Fitting a minibinder to a UPF0301 protein

The site on UPF0301 protein REIFOR_01066, from Saccharospirillaceae, mixes greasy side chains, glycines and acidic groups on a surface made mostly of strands and loops. A binder must cover the nonpolar patches without leaving polar groups stranded away from water. Here a 91-residue minibinder takes on that task. All structures and effects are computed, and none is confirmed by experiment.

Target: MNLSHHFLIAMPSMADPEFAGTVSYILQHDAQGAMGVIINRPSSYRLAEICESASISPVDALTGEHGVHLGGPVSSEQGFVLHRLSERVWQGSVDNGNLGLTTSTDILQALAQGEGPSDYIFCLGYSGWSEGQLEEELKQNAWLTVAADNDIIFAAEDASKYQRALTLLGIDIAALSGHGGQA

Starting binder: MLSKEEKKKLAEKAIKSYAYLKILMMFAMPDYKDEKSKAYKNFEELFKELKELLKENGLSFDEGMKNVFKDYSFSKDQLSFLKKIYEKVKQ

Predicted structure:
């Protein structure tokens, strides 16, 4: 089972309050574990504050207003930029063939100058699963899984991401909320 | 056709990316600093694997790991731990 480039959608039975109501993007999943980021948990921070703490100025106004996400409990004070792939090479980057994850300051410098990736989210921290952990959680129905959709990841409205991910599976919560007689 | 130099550069990039992804996964394990834990042993095995992968591709373990530590962001605590594992495996 390889869930790289998939969403994990937290089921209502999810006991862990850190993940309740979340959609997570899995960057890597193999026999030794998994890692990813929560894509729908905003913070009160803006990217201007991150750039200031990294001594990056001036900052393009649109970049400075960009939201900062809480990506998970691991390394929660470190920044991780999840972004579309391009021909541009970043110094401290990895990718799964679909999206890149960059932690080096060169991407922040580029974003500050209006020259970064066209689509990205900035996360503080990330989420991880040890060997066999994700597989066990799936057996216990903690998550729904679906192939990721980049338009959902990079959507401006975090609040819509949970329902949009369910829609990829053909699940419409509004249609299930008691409407009789639909086609 | 890729030159020998081009193949070596691609291998270095691939090994570095692989190393970082694995390190991130292993830092998610809360007991990784405990030398008796499976998480700690997995770090040792990863670094042994990286040493062999770098060697098989004509790359120095010292230079390869320096580049991982240089190119990716780690906290001081994380970097100290990774350097501890590196020194242990380097021998």
């Amino acid at each position: 089972m390889n869930l790289s480039h998939h969403f994990l959608i937290a089921m209502p039975s999810m006991a862990d309050p850190e993940f309740a109501g979340t959609v997570s993007y899995i960057l890597q999943h193999d026999a030794q574990g998994a890692m990813g980021v929560i894509i729908n948990r905003p913070s009160s921070y803006r990217l201007a504050e991150i750039c200031e703490s990294a001594s990056i100025s001036p900052v393009d106004a649109l970049t400075g207003e960009h939201g900062v996400h809480l990506g998970g409990p691991v390394s929660s004070e470190q920044g991780f930029v999840l972004h579309r792939l391009s021909e541009r090479v970043w110094q401290g980057s990895v990718d799964n063939g679909n999206l890149g994850l960059t932690t080096s300051t060169d991407i922040l410098q580029a974003l500050a100058q209006g020259e970064g990736p066209s689509d990205y989210i900035f996360c503080l921290g990330y989420s991880g699963w040890s060997e066999g952990q994700l597989e066990e959680e799936l057996k216990q129905n903690a998550w729904l899984t679906v192939a990721a959709d980049n338009d959902i990841i990079f959507a401006a409205e975090d609040a819509s991401k949970y329902q949009r991910a369910l829609t990829l599976l053909g699940i419409d919560i509004a249609a299930l909320s008691g409407h009789g007689g639909q086609a | 056709m890729l030159s020998k130099e081009e193949k070596k550069k691609l291998a270095e990039k691939a090994i570095k990316s692989y190393a970082y992804l694995k390190i991130l996964m292993m830092f998610a394990m809360p007991d990784y600093k405990d030398e008796k834990s499976k998480a700690y042993k997995n770090f040792e095995e990863l670094f042994k694997e990286l040493k062999e992968l770098l060697k098989e591709n004509g790359l120095s373990f010292d230079e390869g790991m320096k580049n991982v530590f240089k190119d990716y962001s780690f906290s001081k605590d994380q970097l100290s731990f990774l350097k501890k594992i590196y020194e242990k495996v380097k021998q």

Swapped residues always belong to the binder, and the residues they touch belong to the target. Each mutant is made from the best design so far and compared with it.

1. Problem: L21, in the binder's first helix, packs against target V94, and loop residue F74 grazes target Q78. What do L21R and F74H do?

Solution: The mutant comes out far behind in the prediction, with no reliable placement on the target. Arginine probably suits the greasy valine poorly, though the histidine may share the blame.

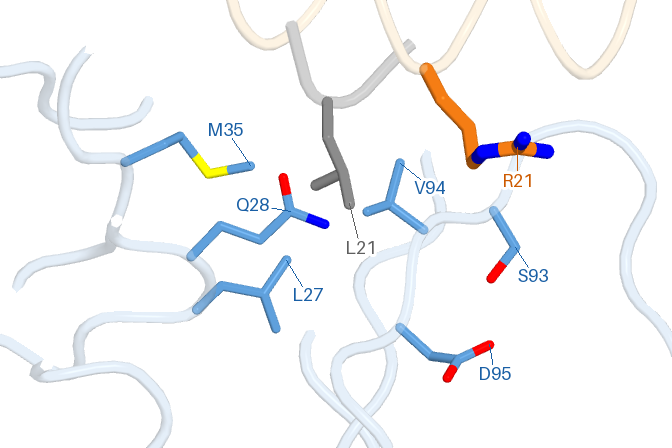
L21R near target L27, Q28, M35 and V94, with the old side chain gray, the new one orange and the target's residues blue. The close-ups each come from a single predicted structure, whose polar contacts are dashed; a bond that most other predictions lack is treated as absent in the text.

2. Problem: A28, in the first helix, rests on target G128, while K38, in the second, forms a salt bridge with target E131. How do A28S and K38M fare?

Solution: Predicted affinity is lower, and the binding mode becomes uncertain. Methionine cannot keep the salt bridge, and serine brings a hydroxyl to a close contact. Either could be costly.

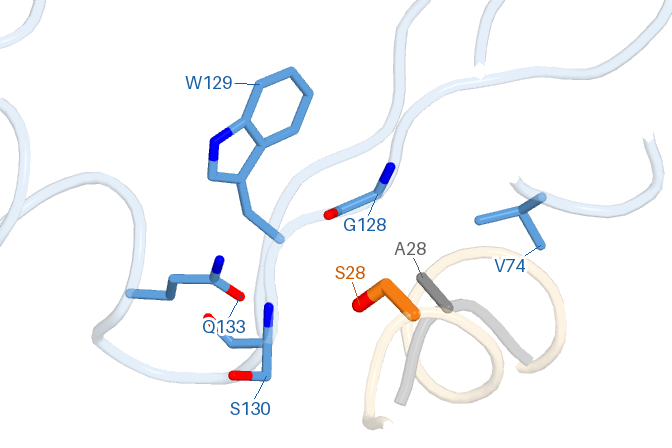
A28S beside target V74, G128 and W129.

3. Problem: In the first helix, Y20 lies against target V94 and T103, and K22 makes a salt bridge to D30 and a hydrogen bond to Q32. What follows from Y20I and K22R?

Solution: The pair is predicted to weaken binding greatly, leaving no dependable pose. Arginine keeps the charge but changes its geometry, while isoleucine branches close to the helix backbone. Their effects cannot be separated.

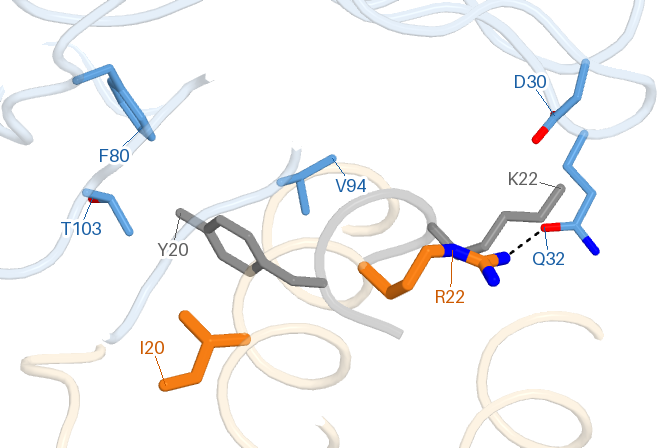
Y20I and K22R with target D30, Q32, V94 and T103.

4. Problem: A28 sits on target G128, and D71, in the third helix, packs against and hydrogen-bonds to target Q91. What about A28E with D71E?

Solution: These swaps are predicted to destabilize the complex severely, and no clear arrangement emerges. Glutamate may be too large to sit against the glycine, although lengthening D71 could also disturb its hydrogen bond.

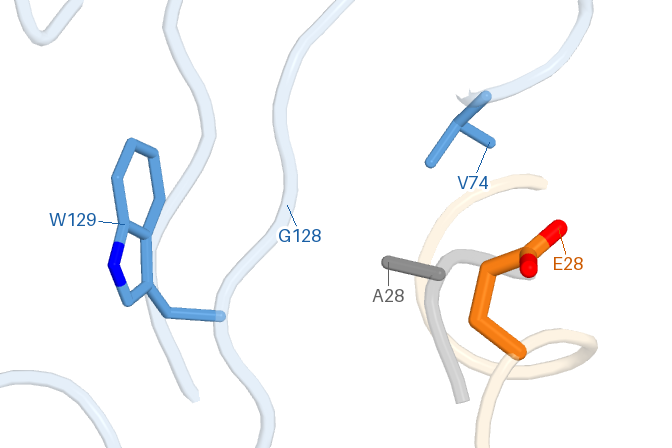
A28E near target V74, G128 and W129.

5. Problem: K16, in the first helix, has no lasting target contact, and F74 only brushes target Q78. What happens with K16E and F74A?

Solution: Predicted binding is sharply reduced, and the binder has no settled position. Such sparse contacts do not explain the loss. The charge reversal may matter, or the ring may support the binder's own loop.

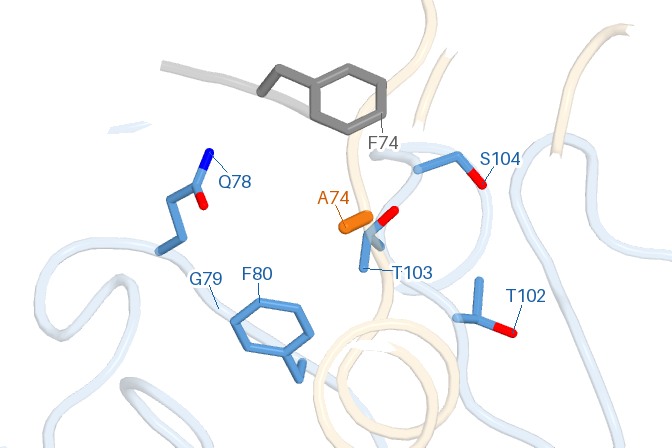
F74A, overlaid on the earlier pose, near target Q78, F80 and T103.

6. Problem: L21 touches target V94. Loop residue Y72 lies on target G92, S93 and V94 and hydrogen-bonds to the S93 backbone. What is the effect of L21I and Y72F?

Solution: This mutant comes out ahead in the prediction, and both swaps are carried forward. I21 reaches target Q28 and M35 as well as V94. F72 keeps the ring's packing without the hydrogen bond, while binder M25 loses touch with target Q32 and M35. Broader packing by isoleucine is a plausible cause, but neither swap is tested alone.

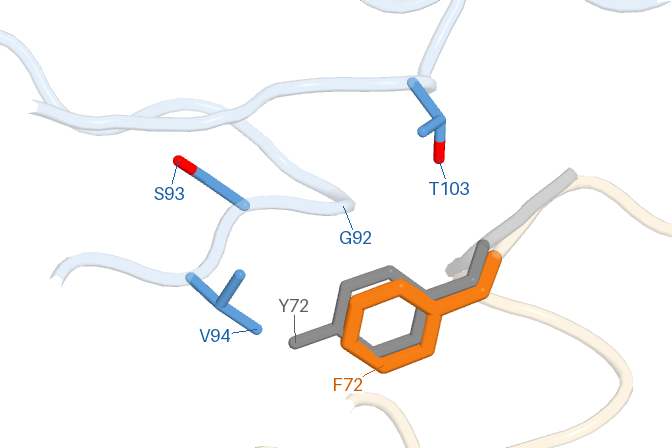
Y72F against target G92, S93, V94 and T103.

7. Problem: In the first helix, L24 packs on target M35, F80 and Y126 and makes a backbone hydrogen bond to Y126, while F27 skims V74 and Y126. How do L24K and F27W perform?

Solution: Predicted affinity is much lower, with no trustworthy pose. Burying a lysine charge in this hydrophobic cluster is probably expensive, and the larger tryptophan could add crowding.

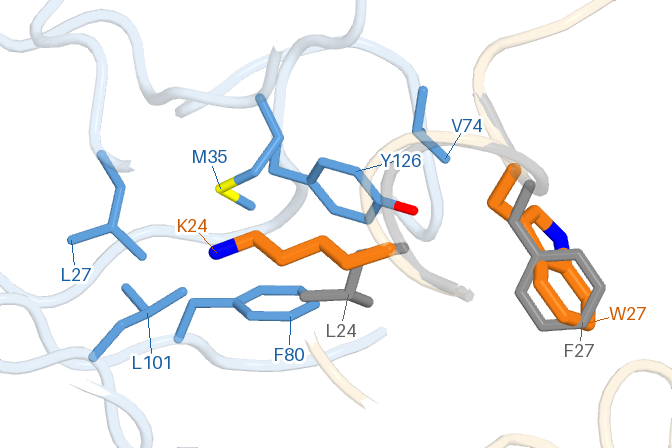
L24K and F27W, overlaid on the earlier pose, among target M35, V74, F80 and Y126.

8. Problem: K22 pairs with target D30 and hydrogen-bonds to Q32. What does K22E do alone?

Solution: The swap is predicted to weaken binding drastically, and the docking becomes uncertain. The likely cause is that an attraction to the aspartate turns into repulsion.

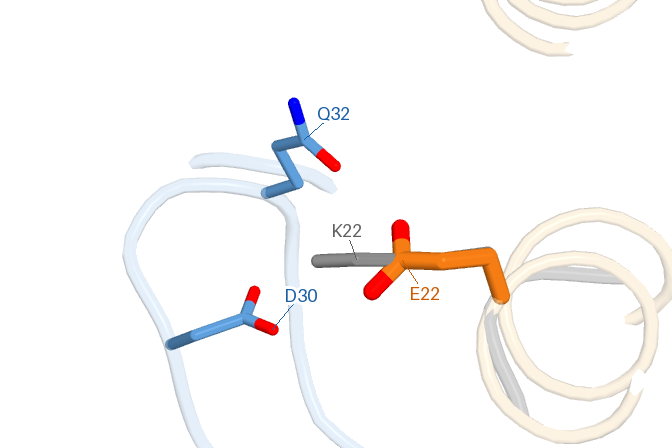
K22E, overlaid on the earlier pose, beside target D30 and Q32.

9. Problem: F72 covers target G92, S93 and V94, and the binder's loop residue S75 lightly touches target Q78. What comes of F72L and S75Q?

Solution: The mutant falls far behind in the prediction and finds no convincing fit. Leucine may cover the strand less well than a flat ring, but the glutamine could equally be responsible.

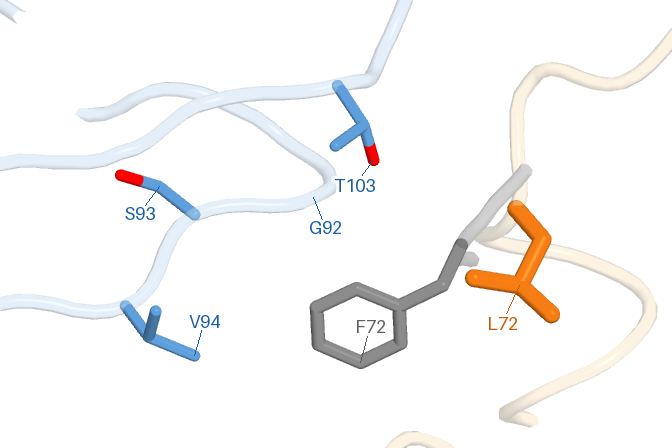
F72L, overlaid on the earlier pose, at target G92, S93 and V94.

10. Problem: M25, in the first helix, lies against target Q28, G33 and A34. How does M25L compare?

Solution: Predicted binding is greatly reduced, without a reliable pose. Both side chains are hydrophobic, so shape probably decides: slender, flexible methionine can lie along these small residues where forked leucine may not.

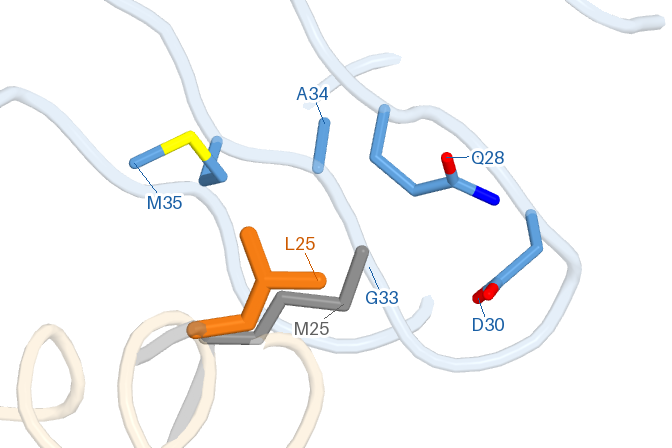
M25L, overlaid on the earlier pose, near target Q28, G33, A34 and M35.

11. Problem: S17, in the first helix, touches target V94, and Y20 packs against V94 and T103. What do S17Q and Y20N bring?

Solution: Together they are predicted to strengthen binding, and both stay. Q17 keeps the V94 contact and adds a hydrogen bond to the target D95 backbone, while N20 only grazes V94. Binder M25 regains target M35 and binder F72 reaches target T103, though binder D71 loses its hydrogen bond to target Q91. Glutamine's reach, the removal of tyrosine's bulk, or both may help.

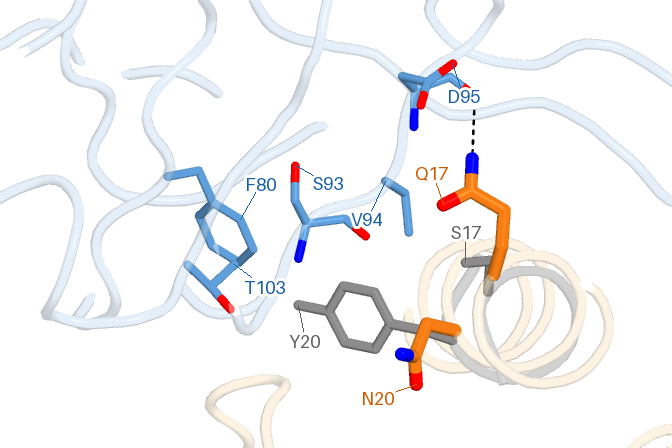
S17Q and Y20N around target V94, D95 and T103.

12. Problem: F27 brushes target V74 and Y126, and A28 rests on G128. What results from F27L and A28E?

Solution: Predicted affinity is far lower, and the placement is unresolved. Glutamate at 28 features in a second large loss, which suggests a lack of room, although it is again paired with another swap.

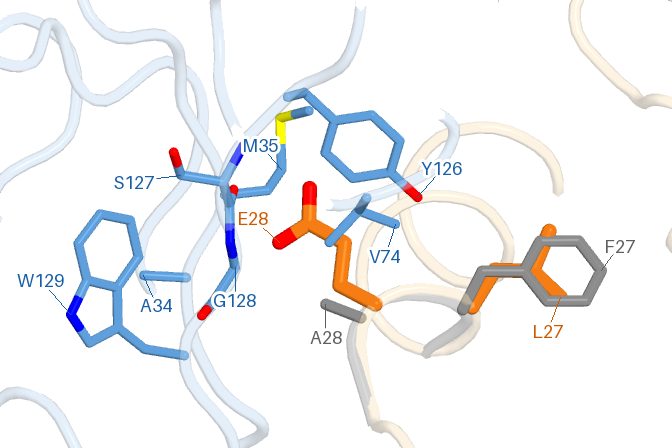
F27L and A28E, overlaid on the earlier pose, near target V74, Y126 and G128.

13. Problem: Q17 packs on target V94 and hydrogen-bonds to the D95 backbone, while F74 makes slight contact with target Q78. How do Q17I and F74L turn out?

Solution: They are predicted to destabilize the complex greatly, and no firm pose remains. Isoleucine's side chain cannot make the hydrogen bond, and losing the F74 ring may contribute too.

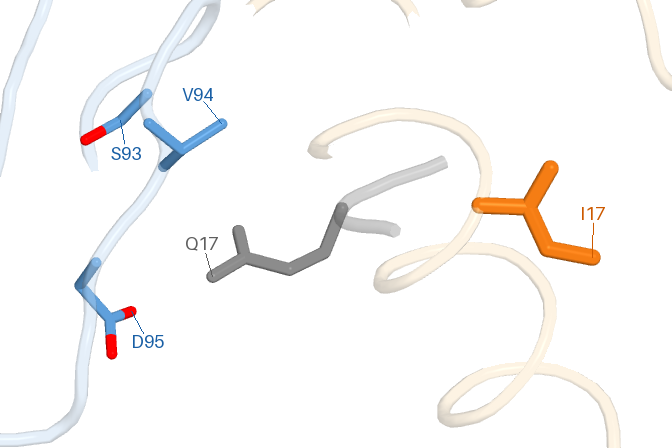
Q17I, overlaid on the earlier pose, beside target S93, V94 and D95.

14. Problem: Binder S75 just brushes target Q78. What does S75Q do by itself?

Solution: It comes out far behind in the prediction, with an uncertain binding mode. The faint contact does not explain this, though the loop may need a small residue here. The loss in mutant 9 therefore cannot be pinned on F72L.

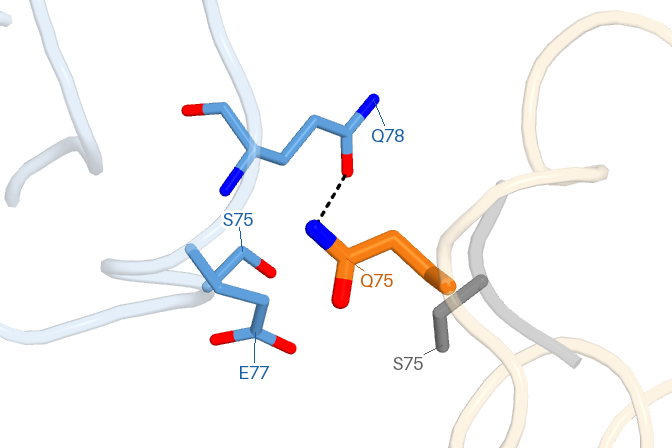
Binder S75Q near target S75, E77 and Q78.

15. Problem: A28 lies against target G128. What is the effect of A28R?

Solution: Predicted binding is much reduced, and the binder cannot be placed with confidence. Glycine lets a helix approach closely, and a long side chain probably prevents that. This fits the glutamate mutants too, pointing to size more than the sign of the charge.

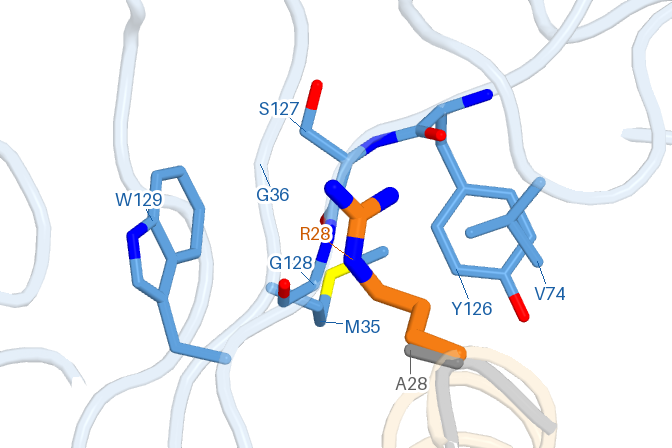
A28R, overlaid on the earlier pose, among target V74, Y126, G128 and W129.

16. Problem: K22 still bonds with target D30 and Q32. How does K22E fare now that the binder carries Q17 and N20?

Solution: Once more, predicted affinity is much lower. This time a pose is available: E22 packs against Q32 and brings its negative charge close to D30, supporting the repulsion inferred in mutant 8.

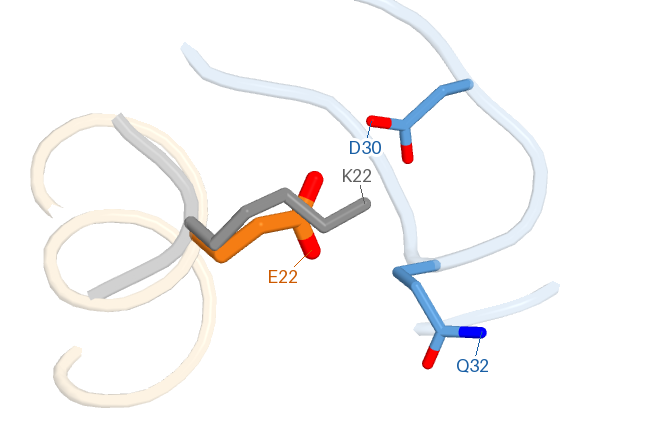
K22E with target D30 and Q32.

17. Problem: D71 packs against target Q91, and F74 grazes target Q78. What follows from D71S and F74S?

Solution: The pair is predicted to weaken binding severely, with no credible pose. Serine may lose the Q91 packing. Every mutant that replaces F74 also does badly, hinting at a structural role, but each carries a second swap.

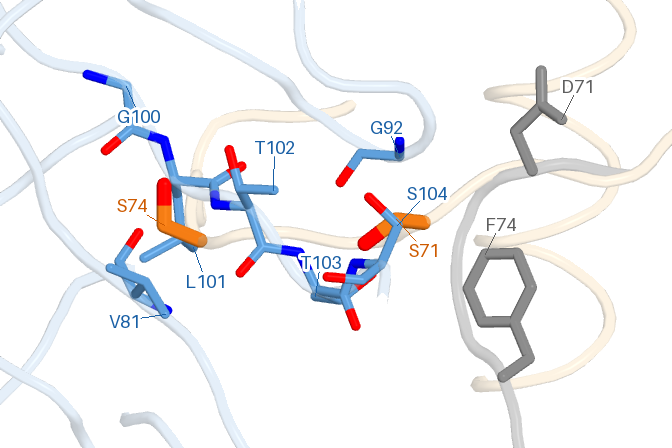
D71S and F74S, overlaid on the earlier pose, near target G92, T102, T103 and S104.

18. Problem: N20, in the first helix, makes only glancing contact with target V94. What does N20G do?

Solution: Predicted binding is improved, and the swap is kept. G20 still only grazes V94, and the changes appear elsewhere. Binder K16 hydrogen-bonds to the target Q91 backbone, and binder D71 forms a backbone-to-backbone hydrogen bond with target G92, while binder F72 leaves target T103. Glycine usually costs helix stability, but removing the side chain here may let the binder settle closer to the strand.

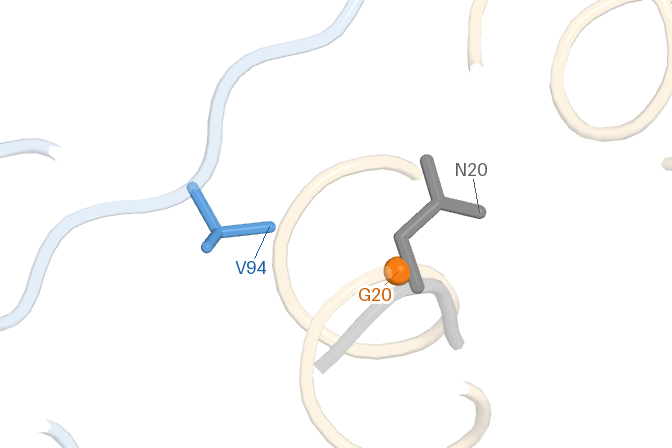
N20G beside target V94.

Mutant 18 is the best design overall. It carries S17Q, Y20G, L21I and Y72F, and comes out far ahead of the start in the prediction, with a confidently modelled interface.

Final binder: MLSKEEKKKLAEKAIKQYAGIKILMMFAMPDYKDEKSKAYKNFEELFKELKELLKENGLSFDEGMKNVFKDFSFSKDQLSFLKKIYEKVKQ

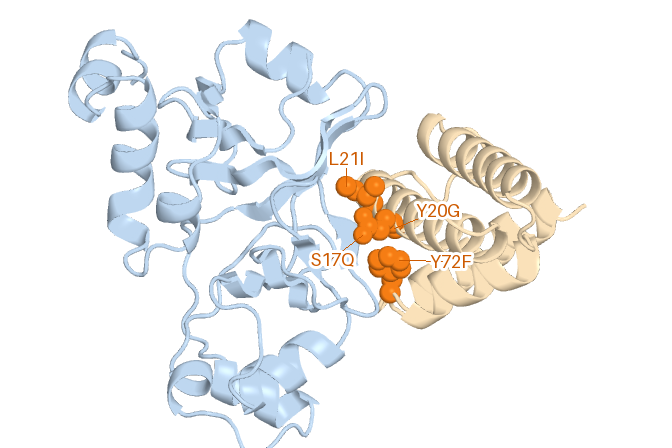
The whole final complex, with the target pale blue, the binder pale orange and side chains that differ from the start as orange spheres.

Against this target, the predictions favor a first helix with a nonpolar core: binder I21 on target L27, Q28 and V94, L24 on target M35 and Y126, and flexible M25 along target G33 to M35. They favor small residues nearby, with alanine at 28 against target G128 and glycine at 20. In the binder's loop, F72 lays a ring on target G92 to V94, and S73 hydrogen-bonds to target Q78 and T103.

Around that core, the favored design matches polar partners: binder K22 with target D30, K38 with target E131, Q17 with target D95, and K16 and D71 with the target backbone at Q91 and G92. The clearest things to avoid, each predicted to be costly alone, are glutamate at 22, leucine at 25, arginine at 28 and glutamine at 75. Paired swaps also argue, less firmly, against putting charge at 21 or 24 and against replacing F74.